Substitutions in an antibody Fv modelled against the toxin RelE

A helical tyrosine, with a ring to pack against and a hydroxyl to hydrogen bond, is the most distinctive residue of this site on the addiction module toxin RelE from the Parcubacteria group. The binder is an antibody Fv with heavy (HC) and light (LC) chains, numbered sequentially along each chain. All structures and outcomes here come from computation, and no affinity is measured.

Target sequence: MSIKNFEIRFFDEALDFIYQLSEADKAKILAHIKTMETDFDTVYTKLLKSPIRELVVKKYRLLFFIKKNTIYFVRGFIKKSQKTPIQEIHKAEDIYKMMQ

Starting Fv: VH: DVQLQESGPSLVKPSQTLSLTCSVTGDISNDNSWSWIRKFPGNRLEYMGYVDDKGNTNYNPSLKSRISITRDTSKNQYYLDLNSVTTEDTATYYCANGGFEYWGQGTLVTVSA VL: DIVLTQSPATLSVTPGNSVSLSCRASQSILMFLHWYQQKSHESPRLLIKFAYRPESGIPSRFSGSGSGTDFTLSINSVETEDFGMYFCQQDFTELYTFGGGTKLEIK

In silico complex, binder last:
């Protein structure tokens, strides 16, 4: 079975998070996200709380969900503990609900 | 407000080193890198490289052997050195922040014998 | 290198009419495509970030669209102050590249 193709979209908060990083870290995150378009299963992601998932790159975390073959990145933050902050999950859930 | 100003010679002879200074004023707390870009006759823009707030650099591979970008954080100044210039390096040189949101006015450098 | 190809190279328009400028990337750059205006004897001015987001103070007649490889800058009801060069630029990779530009001129 061919690897599934996804479209990638960003909410403003996720774009703003990525854009404030160093040029090297931004480039690394974007390379992982590009790989998710065609080789999603090769990129390290976690399911946090359905439907919210997390992309893991270095100390950076980007929350996303998938709707109709589109990956939506909605939040980004720097990991400070082993668990994803519940606030970030709630913010991502609110965005997901608003798209219904 | 952030303001950038390029300064340096307007005429450089072939084989010499082109040296320019970017002086930055204003609130730069949200900026972590500074870039040099040049515009050739005919309106082609070329990214040259950046230096970041930790001193890391990244250079356009086409210039890698000739370019050096350095900084003096105490003066908020950023420097471009381009070695072994030819007439093909004649261009207007700009500095800008990493997001290319703020650009200097540009300085025309002519490379001529 | 990511090559950005802008078309047309020159676009002649009568003020009041609308135009669209094209930028195509040699590979997907997602939404990391930005639009600049440069008038004669001026520095480039950032118009649109992330393909669609206008910068503060940019007139509403400017808008951007697209993602991946195909991007468009639209100018509704062109005004005389809009004539000049328009460039797209990508920062998807650390080797930032610009398109060749579209010259917008009076017809």
């Amino acid at each position: 079975m061919s690897i599934k193709n996804f479209e990638i979209r960003f909410f403003d908060e996720a774009l703003d998070f990525i854009y404030q990083l160093s040029e090297a870290d931004k480039a690394k995150i974007l390379a992982h996200i590009k790989t998710m378009e065609t080789d999603f299963d090769t990129v390290y992601t976690k399911l946090l709380k359905s439907p919210i998932r997390e992309l893991v790159v270095k100390k950076y975390r980007l929350l996303f969900f998938i709707k109709k073959n589109t990956i939506y990145f909605v939040r980004g933050f720097i990991k400070k503990s082993q668990k994803t902050p519940i606030q970030e999950i709630h913010k991502a859930e609110d965005i997901y609900k608003m798209m219904q | 407000d952030v303001q950038l100003q390029e300064s340096g010679p307007s005429l450089v002879k072939p084989s010499q080193t082109l040296s320019l200074t970017c002086s930055v004023t204003g609130d730069i707390s949200n900026d972590n890198s500074w870039s040099w870009i040049r515009k050739f006759p005919g309106n082609r823009l070329e990214y040259m490289g950046y230096v970041d707030d930790k001193g890391n650099t990244n250079y356009n591979p086409s210039l890698k052997s000739r370019i050096s970008i350095t900084r003096d954080t105490s003066k908020n100044q950023y420097y471009l050195d381009l070695n072994s210039v030819t007439t093909e390096d004649t261009a207007t040189y700009y500095c800008a922040n990493g997001g290319f949101e703020y650009w200097g006015q540009g300085t025309l450098v002519t490379v001529s014998a | 290198d990511i090559v950005l190809t802008q078309s047309p190279a020159t676009l002649s328009v009568t003020p009041g009419n609308s135009v669209s400028l094209s930028c195509r990337a040699s590979q997907s750059i997602l939404m990391f495509l930005h639009w600049y205006q440069q008038k004669s004897h001026e520095s480039p001015r950032l118009l649109i970030k992330f393909a669609y987001r206008p910068e503060s103070g940019i007139p509403s007649r400017f808008s951007g669209s697209g993602s991946g490889t195909d991007f468009t800058l639209s100018i509704n009801s062109v005004e005389t102050e809009d004539f000049g060069m328009y460039f797209c630029q990508q920062d998807f990779t650390e080797l930032y590249t610009f398109g060749g530009g579209t010259k917008l001129e009076i017809k």

In the starting model, LC K49, F50 and D91 and HC G99 meet that tyrosine, target Y19. LC residues 30 to 32 cover a nonpolar patch around target F10, and target D12, D16, E23 and K26 supply charged contacts. Each variant is built on and compared with the template, the best design so far.

The binder is modified by LC E94R, and its predicted affinity falls. In CDR-L3, the glutamate packs against target E23, A24 and A27, whereas arginine reaches only E23 and forms no salt bridge. HC S33 also loses its hydrogen bond to target E23, although LC S28 gains one to target E37. The longer side chain may fit poorly over the alanines. The template is unchanged.

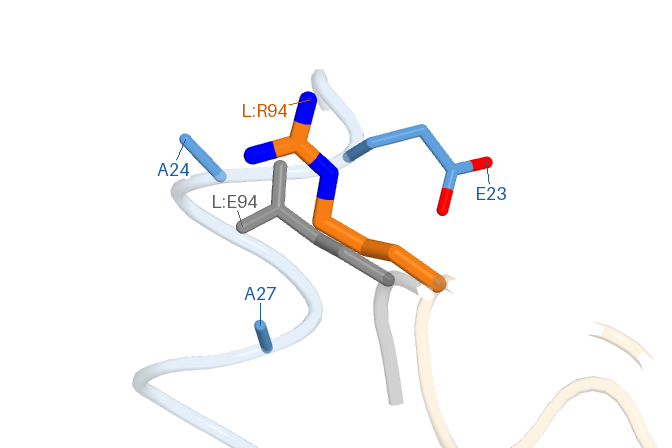
LC E94R near target E23, A24 and A27, with the old side chain gray, the new one orange and target residues blue. In every panel, a dashed line is a polar contact in that particular model; some don't hold up in repeat predictions, and the text doesn't count them.

With LC F32Y, the modelled complex seems far more loosely bound. This CDR-L1 phenylalanine lies against target F10, L15 and L30, and the tyrosine variant yields no reliable pose. A hydroxyl is plausibly costly to bury among these nonpolar side chains, although no contacts are available to confirm this. Phenylalanine stays.

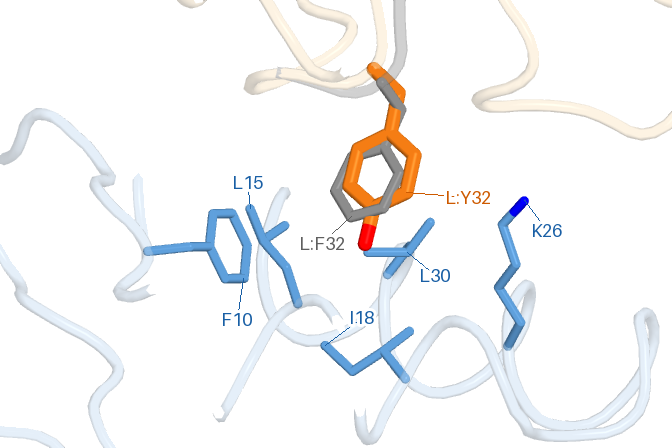
LC F32Y with target F10, L15, I18, K26 and L30.

The HC G99K variant is predicted to bind more strongly than the template. Glycine in CDR-H3 offers only a backbone hydrogen bond to target Y19, while lysine packs against that residue. LC D91 gains a backbone hydrogen bond with target K26, and HC S33 loses its bond to target E23. The long lysine chain probably helps by covering more of the tyrosine. This variant becomes the template.

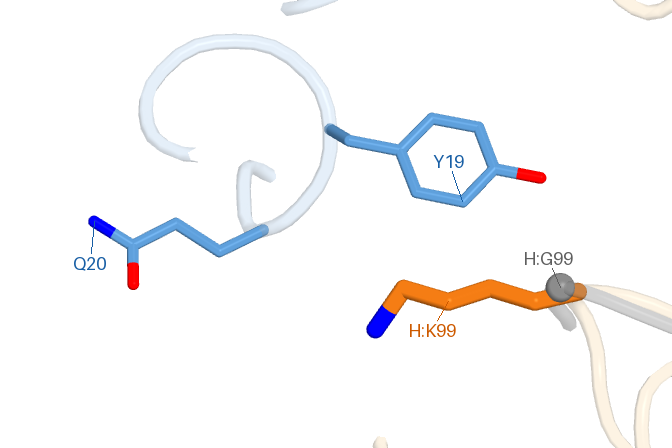
HC G99K beside target Y19 and Q20.

LC Y96R seems to leave predicted affinity intact. The CDR-L3 tyrosine packs on and hydrogen bonds to target E23. Arginine forms a salt bridge there instead, but also brings its positive charge close to target K26, so attraction and repulsion may offset each other. HC S33 regains its bond to target E23, while packing shifts elsewhere. The substitution is not kept.

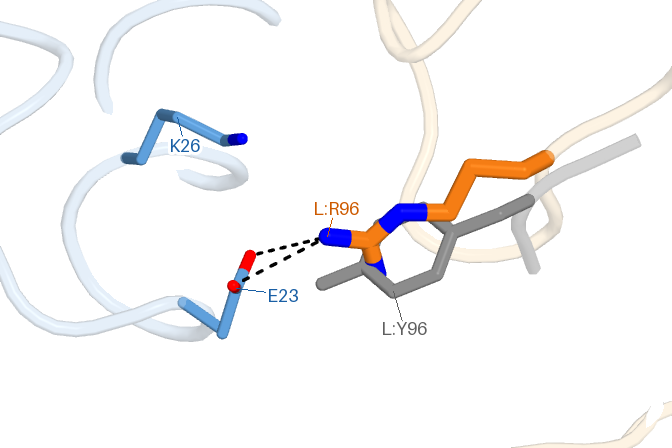
LC Y96R with target E23 and K26.

When the binder carries LC Y52F, its computed affinity holds steady. The CDR-L2 tyrosine hydrogen bonds to target D12 and packs on target L15. Phenylalanine lacks the hydroxyl and makes no lasting contact with the target, which suggests that both interactions contribute little. The template retains tyrosine.

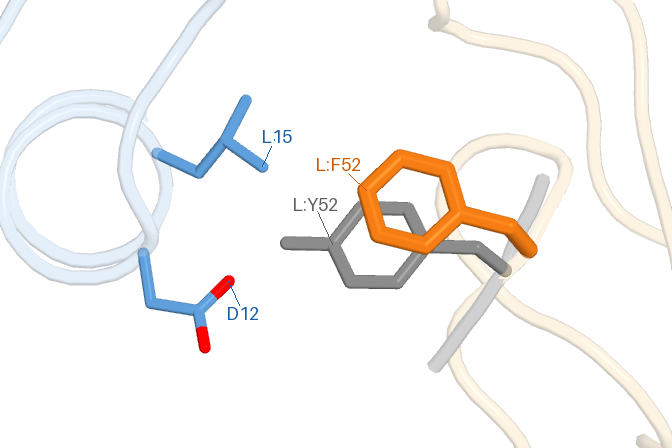
LC Y52F near target D12 and L15.

With LC R53E, the complex seems about as tightly bound in the model. This CDR-L2 arginine forms salt bridges with target D12 and D16. Glutamate gives these up and places a like charge near D12, while LC Y52 loses its target contacts and LC K49 leaves target Y19. Such changes would ordinarily be unfavorable, and the contacts do not explain the tolerance. Arginine remains.

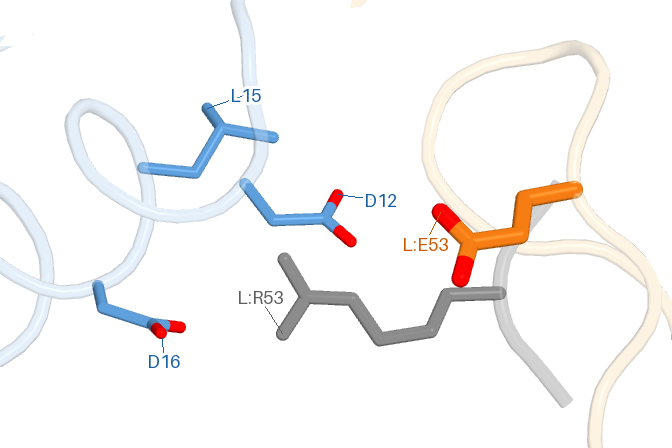
LC R53E with target D12, L15 and D16.

The LC A51G variant is expected to bind more strongly than the template. Neither alanine nor glycine at this CDR-L2 position touches the target consistently. Elsewhere, LC E94 gains packing on target A24 and LC Y52 loses it on target L15, which hardly accounts for the gain. Glycine may let the loop adopt a more suitable backbone shape. The substitution is carried forward alongside HC G99K.

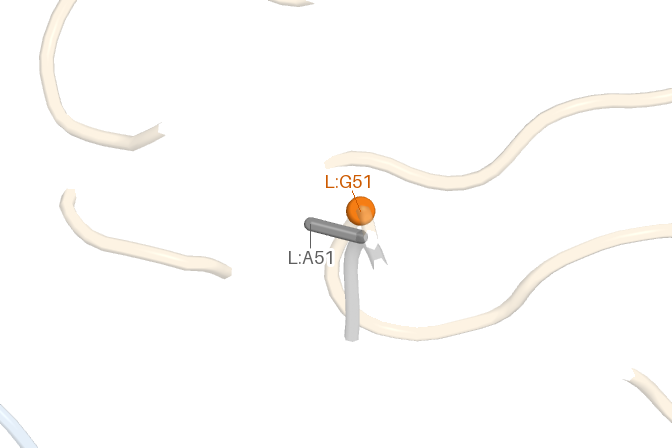
LC A51G, with no target residue close enough to be drawn.

LC R53M seems to diminish predicted affinity sharply. Methionine packs on target D12 but cannot replace the salt bridges to D12 and D16. Further away, LC F32 and D91 lose their contacts with target Y19, while LC F32 picks up target I18 and LC Y52 returns to target L15. Because glutamate is tolerated at position 53 in the earlier template, the lost salt bridges are an incomplete explanation, and the disturbance around the target tyrosine may matter more. The variant is set aside.

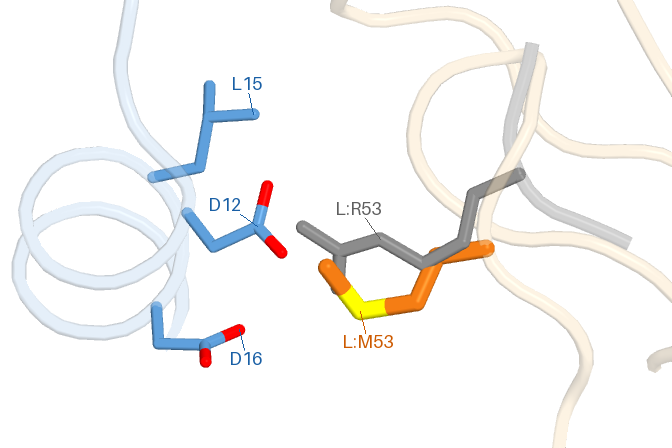
LC R53M beside target D12, L15 and D16.

The substitution LC F92V is made, and the binder's predicted affinity rises. The smaller valine in CDR-L3 packs on target L30 and K34, as phenylalanine does. LC L30 now also reaches both of these residues, and LC E94 gains target A27, although LC Y96 stops packing on target E23. Removing the ring probably lets the neighboring CDR-L1 settle closer to the helix. Valine joins the template.

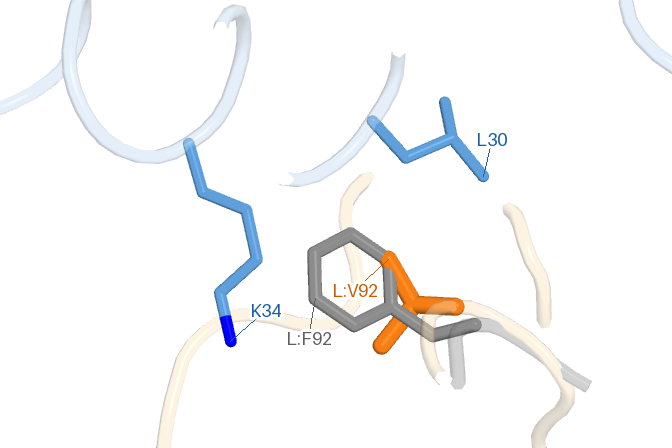
LC F92V against target L30 and K34.

With LC Y96V, the modelled complex seems just as tightly bound. Valine cannot make the tyrosine's hydrogen bond to target E23 and has no persistent target contact, and LC E94 loses its packing on target A27. That hydrogen bond therefore appears dispensable. The template is unchanged.

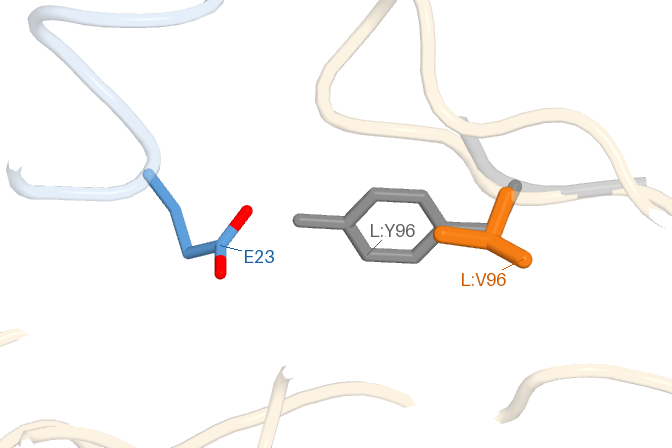
LC Y96V near target E23.

The LC E94L variant is predicted to bind about as strongly as the template. Glutamate here packs on target E23 and A27. Leucine covers both and adds A24, a reasonable match between a nonpolar side chain and small alanines, but LC D91 loses its backbone hydrogen bond with target K26. A negative charge at position 94 thus seems unnecessary. The substitution is not adopted.

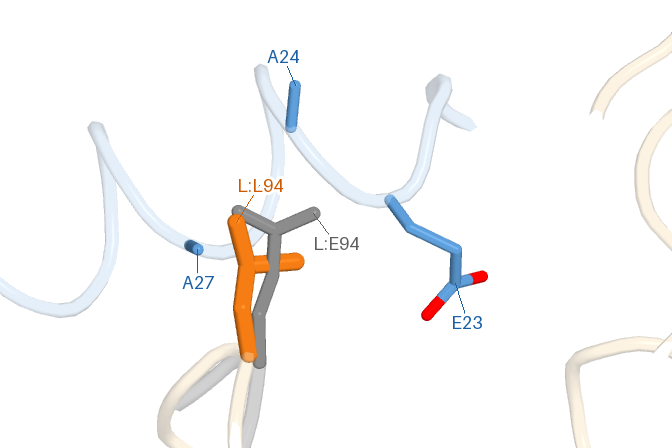
LC E94L with target E23, A24 and A27.

LC L30M seems to leave computed affinity intact. The CDR-L1 leucine contacts target I8, F10, L30, I33, K34 and E37, and methionine keeps all but E37. LC H34 and D91 lose their packing on target Y19, and the backbone bond from LC D91 to target K26 also disappears. The largely nonpolar patch apparently accepts either aliphatic side chain. Leucine stays.

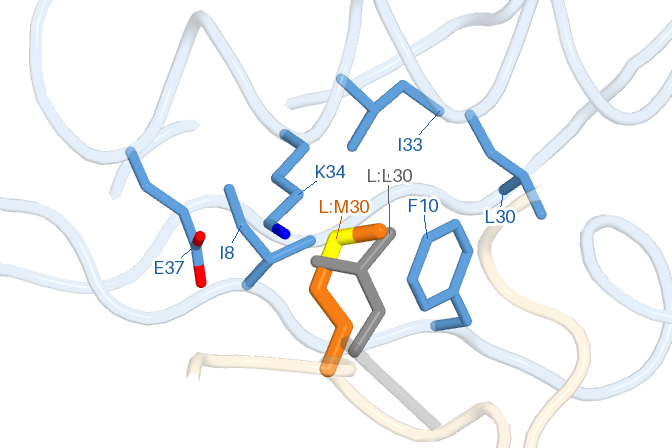
LC L30M among target I8, F10, L30, I33, K34 and E37.

When the binder is modified by LC R53Q, its predicted affinity falls. Neutral glutamine only grazes target D12 and replaces neither salt bridge. LC F32 gains target I18, but LC L30 loses target L30 and LC D91 loses its backbone bond with target K26. Both uncharged replacements at position 53 fare worse in templates containing LC G51, whereas glutamate is tolerated with LC A51. The value of arginine may therefore depend on the surrounding loop, although no variant tests this directly. Arginine is retained.

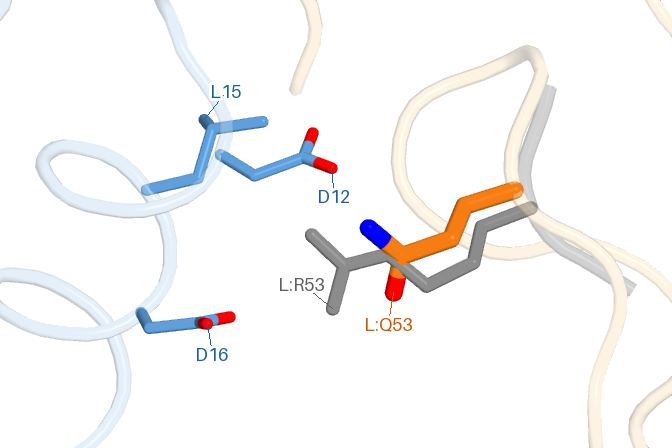
LC R53Q near target D12, L15 and D16.

With LC Y96L, the complex again seems as tightly bound in the model. Leucine drops the hydrogen bond to target E23 and makes no regular contact of its own, and LC D91 loses its backbone bond with target K26. Together with the arginine and valine variants, this suggests that position 96 is permissive. Tyrosine remains in the template.

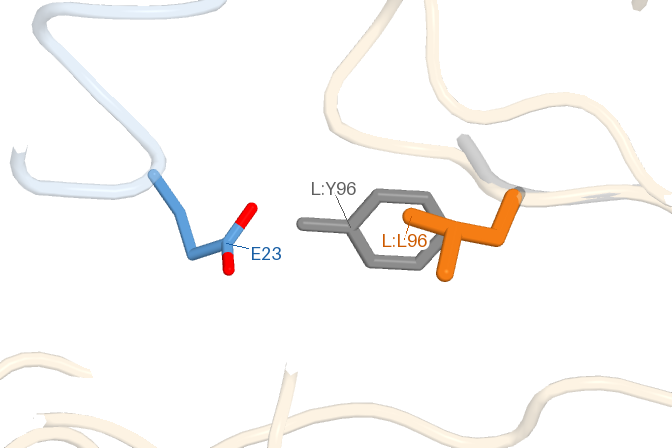
LC Y96L beside target E23.

The LC E94Q variant is predicted to bind far more weakly than the template. Glutamate packs on target E23 and A27, but the similarly shaped glutamine gives a complex that cannot be placed with confidence. Loss of charge alone is an unlikely cause, since leucine is tolerated in the same template. The contacts leave this result unexplained, and glutamate is kept.

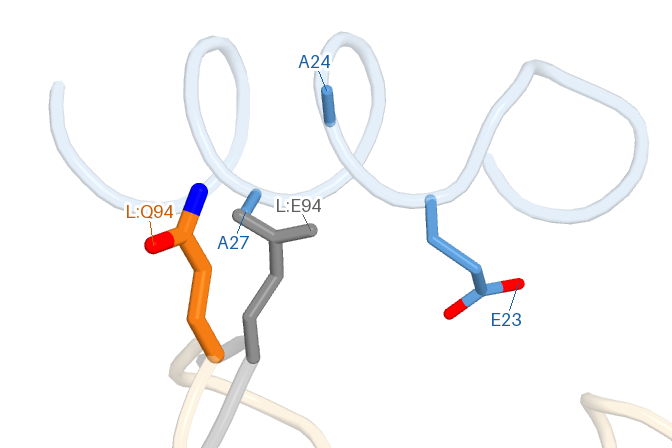
LC E94Q, laid onto the template's pose, with target E23, A24 and A27.

The best design overall combines HC G99K with LC A51G/F92V. Its interface is modelled with confidence, and it is predicted to bind far better than the starting Fv. In this model, HC K99 packs on target Y19, hydrogen bonds to its backbone and forms a salt bridge with target E23.

Final Fv: VH: DVQLQESGPSLVKPSQTLSLTCSVTGDISNDNSWSWIRKFPGNRLEYMGYVDDKGNTNYNPSLKSRISITRDTSKNQYYLDLNSVTTEDTATYYCANGKFEYWGQGTLVTVSA VL: DIVLTQSPATLSVTPGNSVSLSCRASQSILMFLHWYQQKSHESPRLLIKFGYRPESGIPSRFSGSGSGTDFTLSINSVETEDFGMYFCQQDVTELYTFGGGTKLEIK

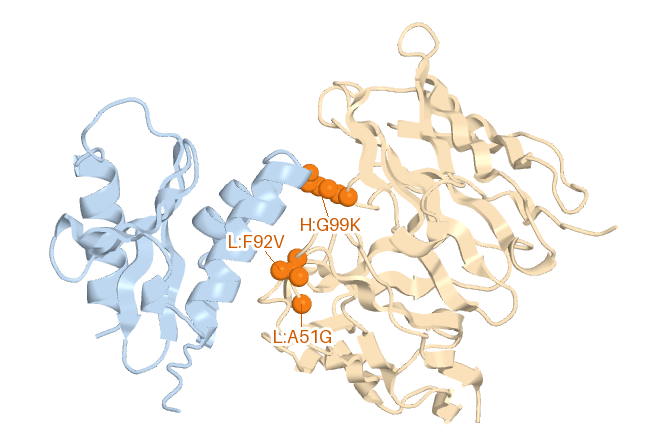
The whole final complex, with the target pale blue, the binder pale orange and the side chains that differ from the start as orange spheres.

The predictions favor a binder that surrounds target Y19 and covers the adjoining nonpolar patch. Around the tyrosine, they prefer lysine to glycine at HC 99. LC F50 also packs there, and LC D91 hydrogen bonds to it while pairing with target K26, although neither position is varied. Over target F10, L15 and L30, the models favor phenylalanine at LC 32, leucine or methionine at LC 30 and the compact valine at LC 92. In CDR-L2, they favor glycine at LC 51 and, in that setting, arginine at LC 53 facing target D12 and D16.

LC 96 tolerates varied side chains, LC 52 can spare its hydroxyl, and LC 94 accepts glutamate or leucine. The changes to avoid, according to these predictions, are tyrosine at LC 32, methionine or glutamine at LC 53, and arginine or glutamine at LC 94.